Interviewer: The target is a CREG-like beta-barrel domain-containing protein from the CUG-Ser1 clade.

Target sequence: MKLGTILTCGILASFTLAFGGDEIVLERIPDEDEAASIARTLVARESLANINTFTSIPGRTGPIPVSLMEYYADCDNDGDPYWLVVDIGSTNRNIARGSSFSWTIRVGDHPRNDDVDPNYPGAIPSSPAGSPRINLVGRLENVTFSNPRELIKLERCFVARHPDAKYWLPYNPITPHNSHWTKFVVEEIYMVGGFGDRAYIGTIDSKKYHQASTLPNEMKY

Starting minibinder: SELEKLVRKVFDESIPKGDDEYDNIFDVAVRISHHFIKEFKKKHGREPTEAEITEFLKNVFRALNQ

Backbone model:
């Protein structure tokens, strides 16, 4: 008997709407453990993040928030994704100058056909606003590959999700792109699982996040 | 190139020919050796010696066998 039971008692209000002739599907609000699995699944399945930083704009007082799309992949499947950093990129430069940062990941942050993939847990097809998104805070660790097998594995995983990234991988002597690998060690997770009265909204314990399994993939074809 | 010859020498002493990733490991080793030389010059203001590159490569290949 929990707060979720009280929110489920909002069923009476939904039933009232049903008298208006509409069928309303009532869902149980996920608990924190279920939310952790949804968040891990989101991190594992998506490959784009908006990284939020602060910048200075000439003529404006104080730092200004900015959010730019960046490539990532959770190639270790541990909830701490890899970020392929282009050294001269503005997101990296803001962080190097001392900006705090966070990551936003959402369902369907890919070239779209206007539909949310129904296989994302908690996704509402045709409703990005009703679908999960998370904000992640943590630290970046530069990744040094002393083992070529680990680098090969990372490169294959990352390029499978971002084929164009093959042109700016680190350690390429024939390209002018200076890049390096970082791993985002996630420490704080805030989830908006969907519409506020029907989804998990709030923080997720970091231990639960890291220990949670991703939800089952689609059935094999 | 002199670097590729050095990488090949250390590589052939370290990596069995039947490894599924044999050619890919060699290519990666060349790439990270170029990076090592670039970062070494930036940090120390000079080129690394052949011995310094060889020690780097031995550490790289030792990690592979773990």
């Amino acid at each position: 008997m929990k707060l979720g039971t009280i929110l489920t008692c909002g069923i009476l209000a939904s039933f009232t709407l049903a008298f208006g002739g509409d069928e309303i599907v009532l869902e149980r609000i996920p608990d924190e453990d279920e939310a952790a699995s949804i968040a891990r699944t989101l991190v594992a399945r998506e490959s784009l993040a908006n990284i939020n930083t602060f910048t200075s704009i000439p003529g404006r007082t104080g730092p200004i928030p900015v959010s730019l799309m960046e490539y990532y992949a959770d190639c270790d499947n541990d909830g701490d994704p890899y970020w392929l950093v282009v050294d001269i990129g503005s997101t990296n430069r803001n962080i190097a100058r001392g900006s705090s940062f966070s990551w936003t990941i959402r369902v369907g942050d890919h070239p779209r056909n206007d539909d949310v993939d129904p296989n994302y847990p908690g996704a509402i097809p045709s409703s990005p606003a009703g679908s999960p998104r998370i904000n992640l805070v943590g630290r970046l660790e530069n990744v040094t590959f002393s083992n070529p097998r680990e680098l090969i594995k990372l490169e294959r995983c990352f390029v499978a999700r971002h084929p164009d990234a093959k042109y700016w991988l680190p350690y390429n002597p024939i390209t002018p792109h200076n890049s390096h690998w970082t791993k985002f060690v996630v420490e704080e997770i805030y989830m908006v699982g969907g519409f506020g009265d029907r989804a998990y909204i709030g923080t997720i314990d970091s231990k639960k996040y890291h220990q949670a399994s991703t939800l089952p993939n689609e059935m094999k074809y | 190139s002199e670097l590729e010859k050095l990488v090949r020498k250390v590589f052939d002493e370290s990596i069995p020919k039947g490894d599924d990733e044999y050619d890919n490991i060699f290519d990666v080793a060349v790439r990270i050796s170029h990076h090592f030389i670039k970062e070494f010059k930036k940090k120390h203001g000079r080129e690394p010696t052949e011995a310094e590159i060889t020690e780097f490569l031995k550490n790289v290949f030792r990690a592979l066998n773990q």

All structures and binding effects here are computed, and none of these binders has been made or measured.

What does I32V do in the binder's second helix?

Designer: The starting design has no reliably predicted placement on the target, so Ile32 has no contacts to report. The mutant scores below the start. Its placement is also uncertain, leaving the drop unexplained, and the start remains the working design.

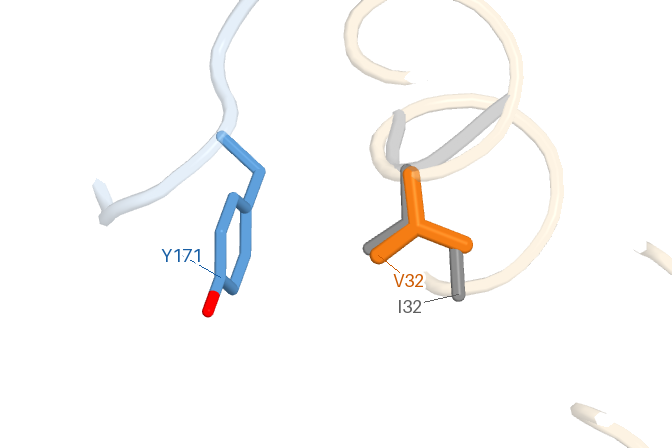
I32V near target Tyr171, with the old binder overlaid on the new pose, the old side chain gray, the new one orange and target residues blue. Dashes in these pictures mark polar contacts in a single prediction; some don't hold up in repeat predictions, and the text doesn't count them.

Interviewer: And V28F, in the same helix?

Designer: Val28 likewise has no assignable partners. This edit is predicted to improve binding greatly. The binder now takes a defined position, with Phe28 against the target's Pro148, Leu151, Ile152 and Tyr171. The ring probably fills a hydrophobic patch that valine is too short to cover. V28F enters the working design.

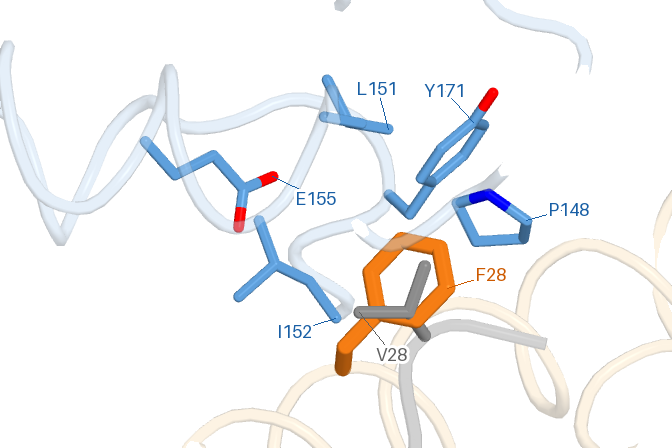
V28F among target Pro148, Leu151, Ile152, Glu155 and Tyr171.

Interviewer: What about D19E, in the loop before that helix?

Designer: Asp19 forms a salt bridge with target Arg149. With glutamate, the design scores lower. Glu19 keeps the bridge and also rests against the arginine, so the contacts don't explain the loss. Aspartate stays.

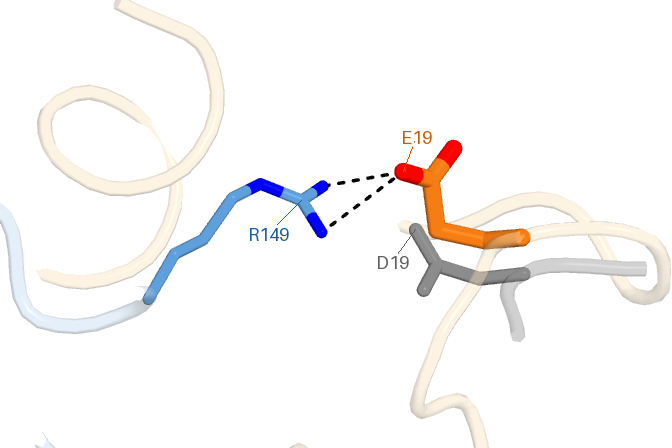
D19E beside target Arg149.

Interviewer: How does I25N fare, back in the second helix?

Designer: Ile25 lies against target Ile152. The mutant scores far below the working design and can no longer be placed reliably. A polar amide is probably a poor substitute where two hydrophobic side chains meet.

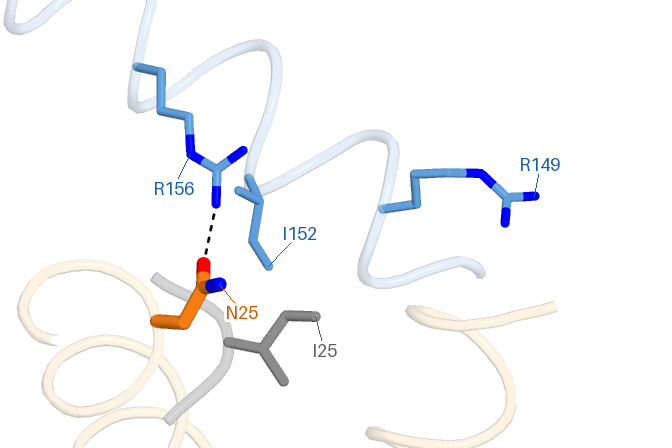
I25N with target Arg149, Ile152 and Arg156.

Interviewer: What happens with A63H, in the third helix?

Designer: Alanine there touches target Pro148. The mutant scores about level with the working design. Histidine touches the same proline, suggesting there is room for a larger side chain but little to gain from this one. The edit isn't carried forward.

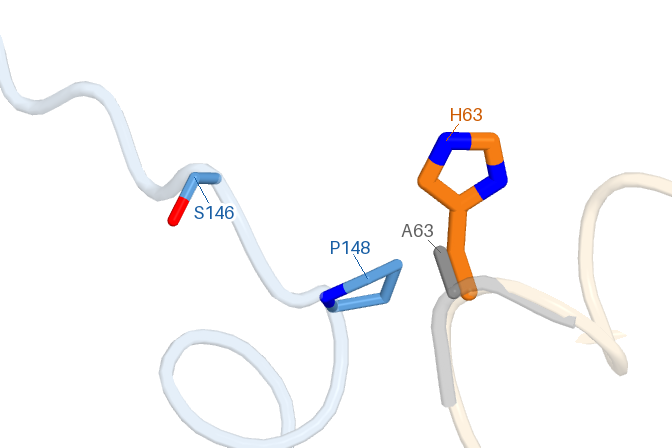
A63H near target Ser146 and Pro148.

Interviewer: And H34F, in the second helix?

Designer: His34 sits against target Pro173. Predicted binding is essentially unchanged. Phe34 keeps that contact, while the binder's Arg31 loses touch with target Asn172. Either ring seems an adequate partner for the proline, and the working design retains histidine.

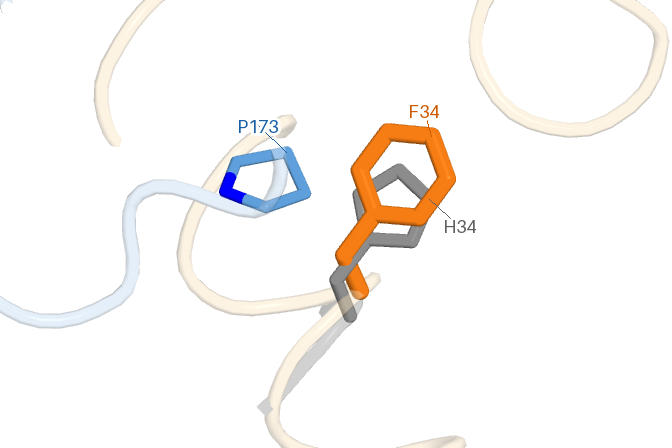
H34F beside target Pro173.

Interviewer: What does R31N change?

Designer: Arg31, also in the second helix, makes a salt bridge to the target's Glu155, lies along Leu169, Tyr171 and Asn172, and hydrogen-bonds to the backbone of Pro170. The edit is predicted to impair binding severely. No dependable arrangement of the complex remains, plausibly because asparagine has neither the reach nor the charge for those interactions.

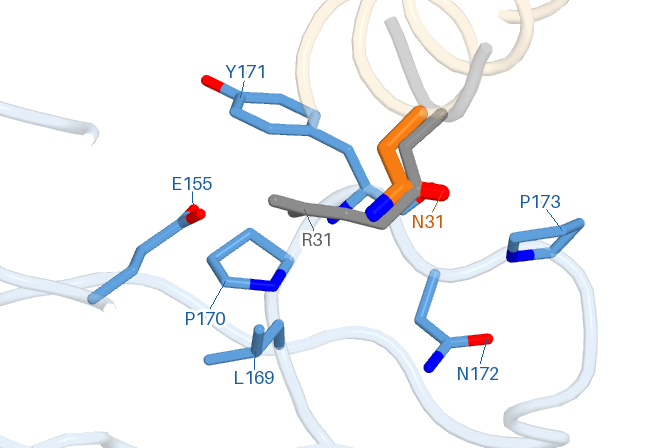
R31N with target Glu155 and the stretch from Leu169 to Pro173.

Interviewer: What about I25E?

Designer: This replaces the isoleucine next to target Ile152 with an acid. The mutant scores far below the working design, and its position on the target becomes uncertain. Since a neutral amide and a charged side chain both fare badly, the common cause is probably the loss of hydrophobic contact.

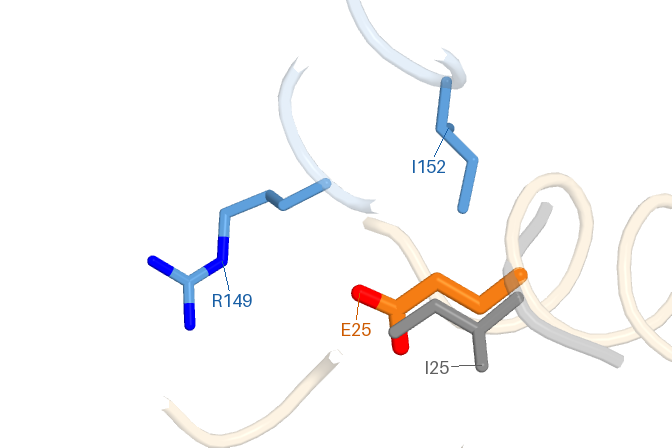
I25E near target Arg149 and Ile152.

Interviewer: And K58Q, in the third helix?

Designer: Lys58 makes no consistent contact with the target. The two versions score about the same. Glutamine finds no lasting partner either, which fits a position outside the interface. Lysine stays.

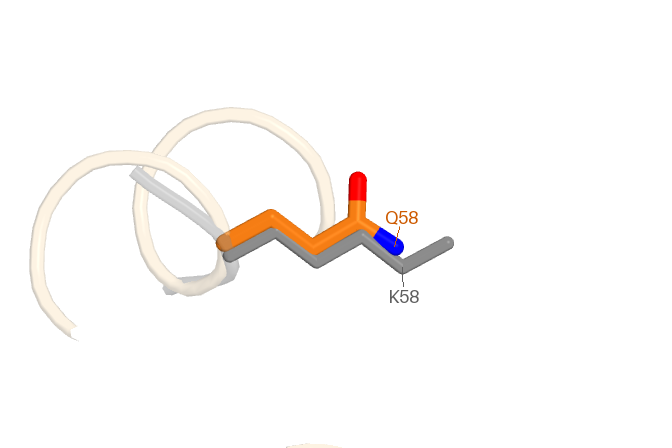
K58Q, with no target residue close enough to draw.

Interviewer: How does R31I compare?

Designer: The arginine it replaces links target Glu155 with the target loop around Tyr171. Isoleucine scores far lower, and the binder has no trustworthy placement. A branched hydrocarbon offers nonpolar surface but cannot supply the salt bridge or the side-chain hydrogen bond, which likely matters here.

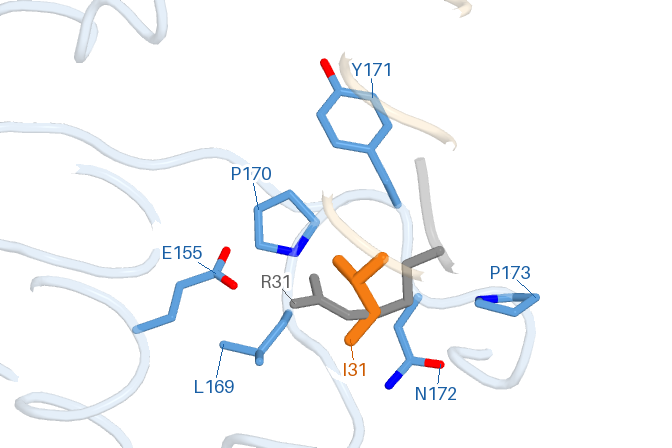
R31I alongside target Glu155 and Leu169 through Pro173.

Interviewer: And R31E?

Designer: That reverses the charge of the residue paired with target Glu155. A large impairment of binding is predicted, again without a well-defined complex. Repulsion between the acids may contribute, but the neutral replacements also fare badly, so losing arginine's interactions is the simpler explanation.

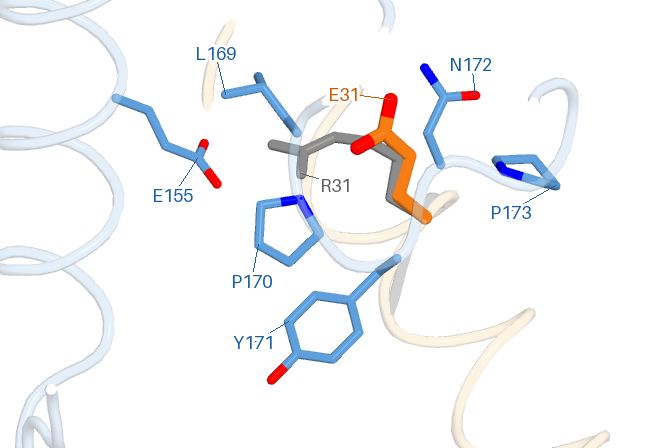
R31E overlaid on the earlier design's pose, with target Glu155 and Leu169 through Pro173.

Interviewer: What does V60F do in the third helix?

Designer: Val60 only grazes target Pro148. This mutant scores above the working design. Phe60 rests against the proline, while the binder's Phe28 gives up Pro148 and gains target Glu155, and Arg31 loses its contact with target Asn172. The larger side chain probably closes a gap, taking over the proline from Phe28. V60F joins V28F in the working design.

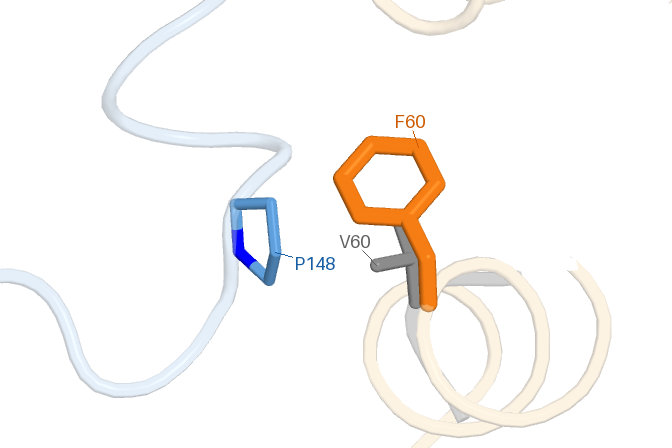
V60F beside target Pro148.

Interviewer: What about R31H on that background?

Designer: Here Arg31 still bridges to the target's Glu155, touches Leu169 and Tyr171, and bonds to the Pro170 backbone. Histidine is predicted to impair binding sharply. It contacts target Tyr171, Asn172 and Pro173, but the salt bridge and hydrogen bond are gone. Merely touching this loop appears insufficient, and arginine's combination of length and positive charge could account for all four replacements.

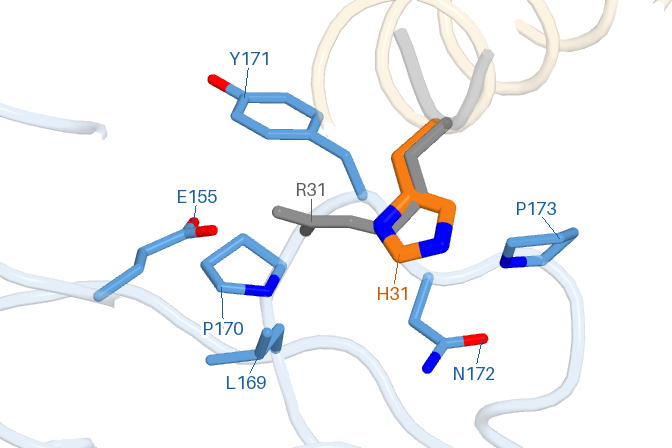
R31H with target Glu155 and loop residues Leu169 to Pro173.

Interviewer: And H35E, a turn further along the second helix?

Designer: His35 leans on target Tyr171. The mutant scores below the working design. Glu35 still reaches the tyrosine, but the binder's Ala63 loses contact with target Pro148. A carboxylate may suit the aromatic neighbor less well than histidine's ring and shift how the binder sits. Histidine is kept.

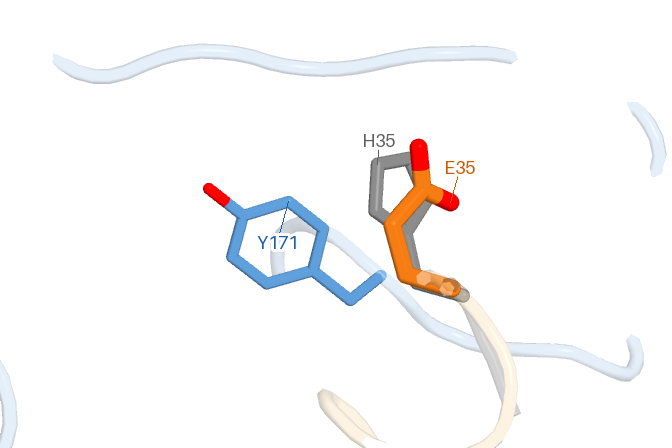
H35E beside target Tyr171.

Interviewer: What happens with E21L, in the binder's loop?

Designer: Glu21 touches the target's Ile152 and Arg156, forming a salt bridge with the latter. The mutant scores far above the working design. Leu21 nestles among target Arg149, Ile152, Lys153 and Arg156. The binder's Asp20 now engages Arg156 through a salt bridge and a backbone hydrogen bond, and its Asn24 touches that arginine too, although its Asn65 loses a hydrogen bond to Arg149.

Leucine probably suits the nonpolar surface formed by Ile152 and the hydrocarbon stems of those basic residues, while the neighboring aspartate takes over the charge pairing. E21L is carried forward.

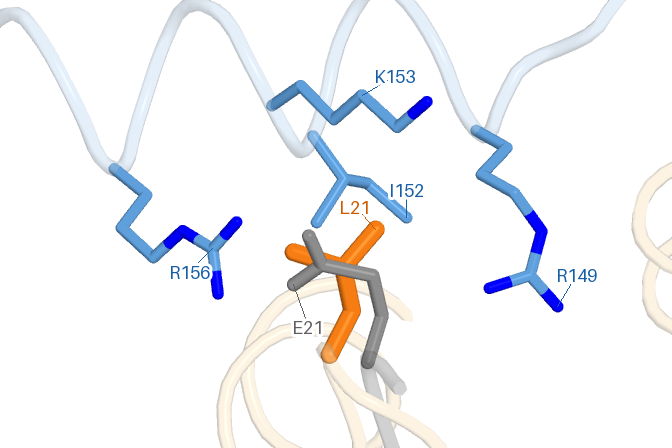
E21L among target Arg149, Ile152, Lys153 and Arg156.

Interviewer: And F28W, in the second helix?

Designer: Phe28 now contacts the target's Leu151, Ile152, Glu155 and Tyr171. Tryptophan is predicted to impair binding greatly. It touches the same residues, so the contacts alone give no explanation. With valine also scoring far below phenylalanine, the site may favor a particular size and shape.

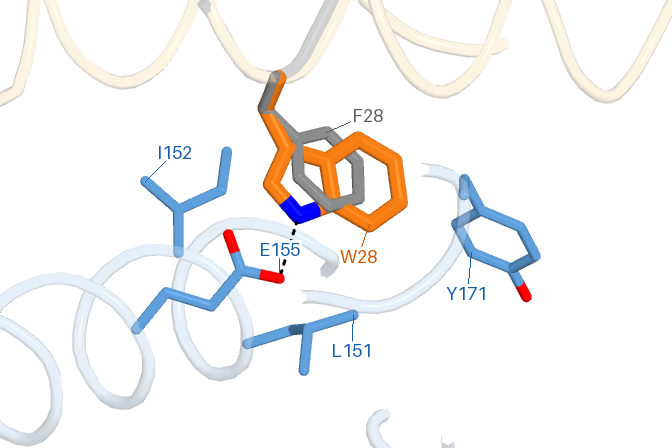
F28W among target Leu151, Ile152, Glu155 and Tyr171.

Interviewer: Which design comes out best overall?

Designer: The one carrying V28F, V60F and E21L. It scores far above the start, and its interface is predicted with confidence.

Its sequence: SELEKLVRKVFDESIPKGDDLYDNIFDFAVRISHHFIKEFKKKHGREPTEAEITEFLKNFFRALNQ

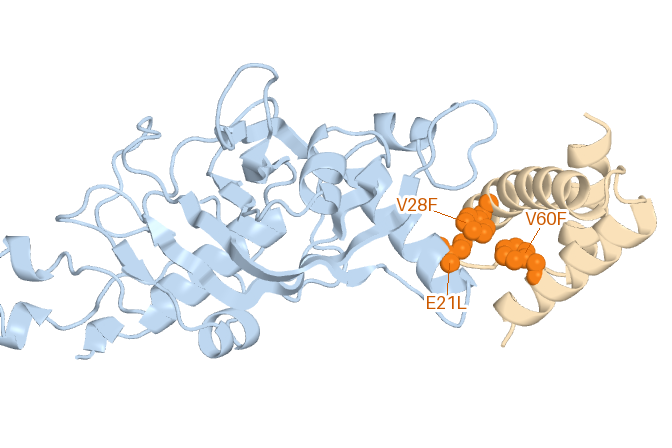
The whole final complex, with the target pale blue, the binder pale orange and the side chains from E21L, V28F and V60F as orange spheres.

Interviewer: What does this target want from a binder?

Designer: The predictions favor a second helix that presents phenylalanine at 28 to the target's Leu151, Ile152 and Tyr171, and arginine at 31 to its Glu155 and Pro170 backbone. In the binder's loop, they favor leucine at 21 against target Ile152 and the surrounding basic side chains, with aspartates at 19 and 20 pairing with target Arg149 and Arg156. Phenylalanine at 60 covers target Pro148, while isoleucine at 32 and histidine at 35 meet target Tyr171. Isoleucine is also preferred at 25, although it isn't among the final design's contacts.

They argue most strongly against replacing the binder's Arg31, making position 25 polar, or putting valine or tryptophan at 28. Glutamate at 19, 21 or 35 and valine at 32 or 60 are disfavored too. Binder positions 34, 58 and 63 look more tolerant, though each has been compared with only one alternative.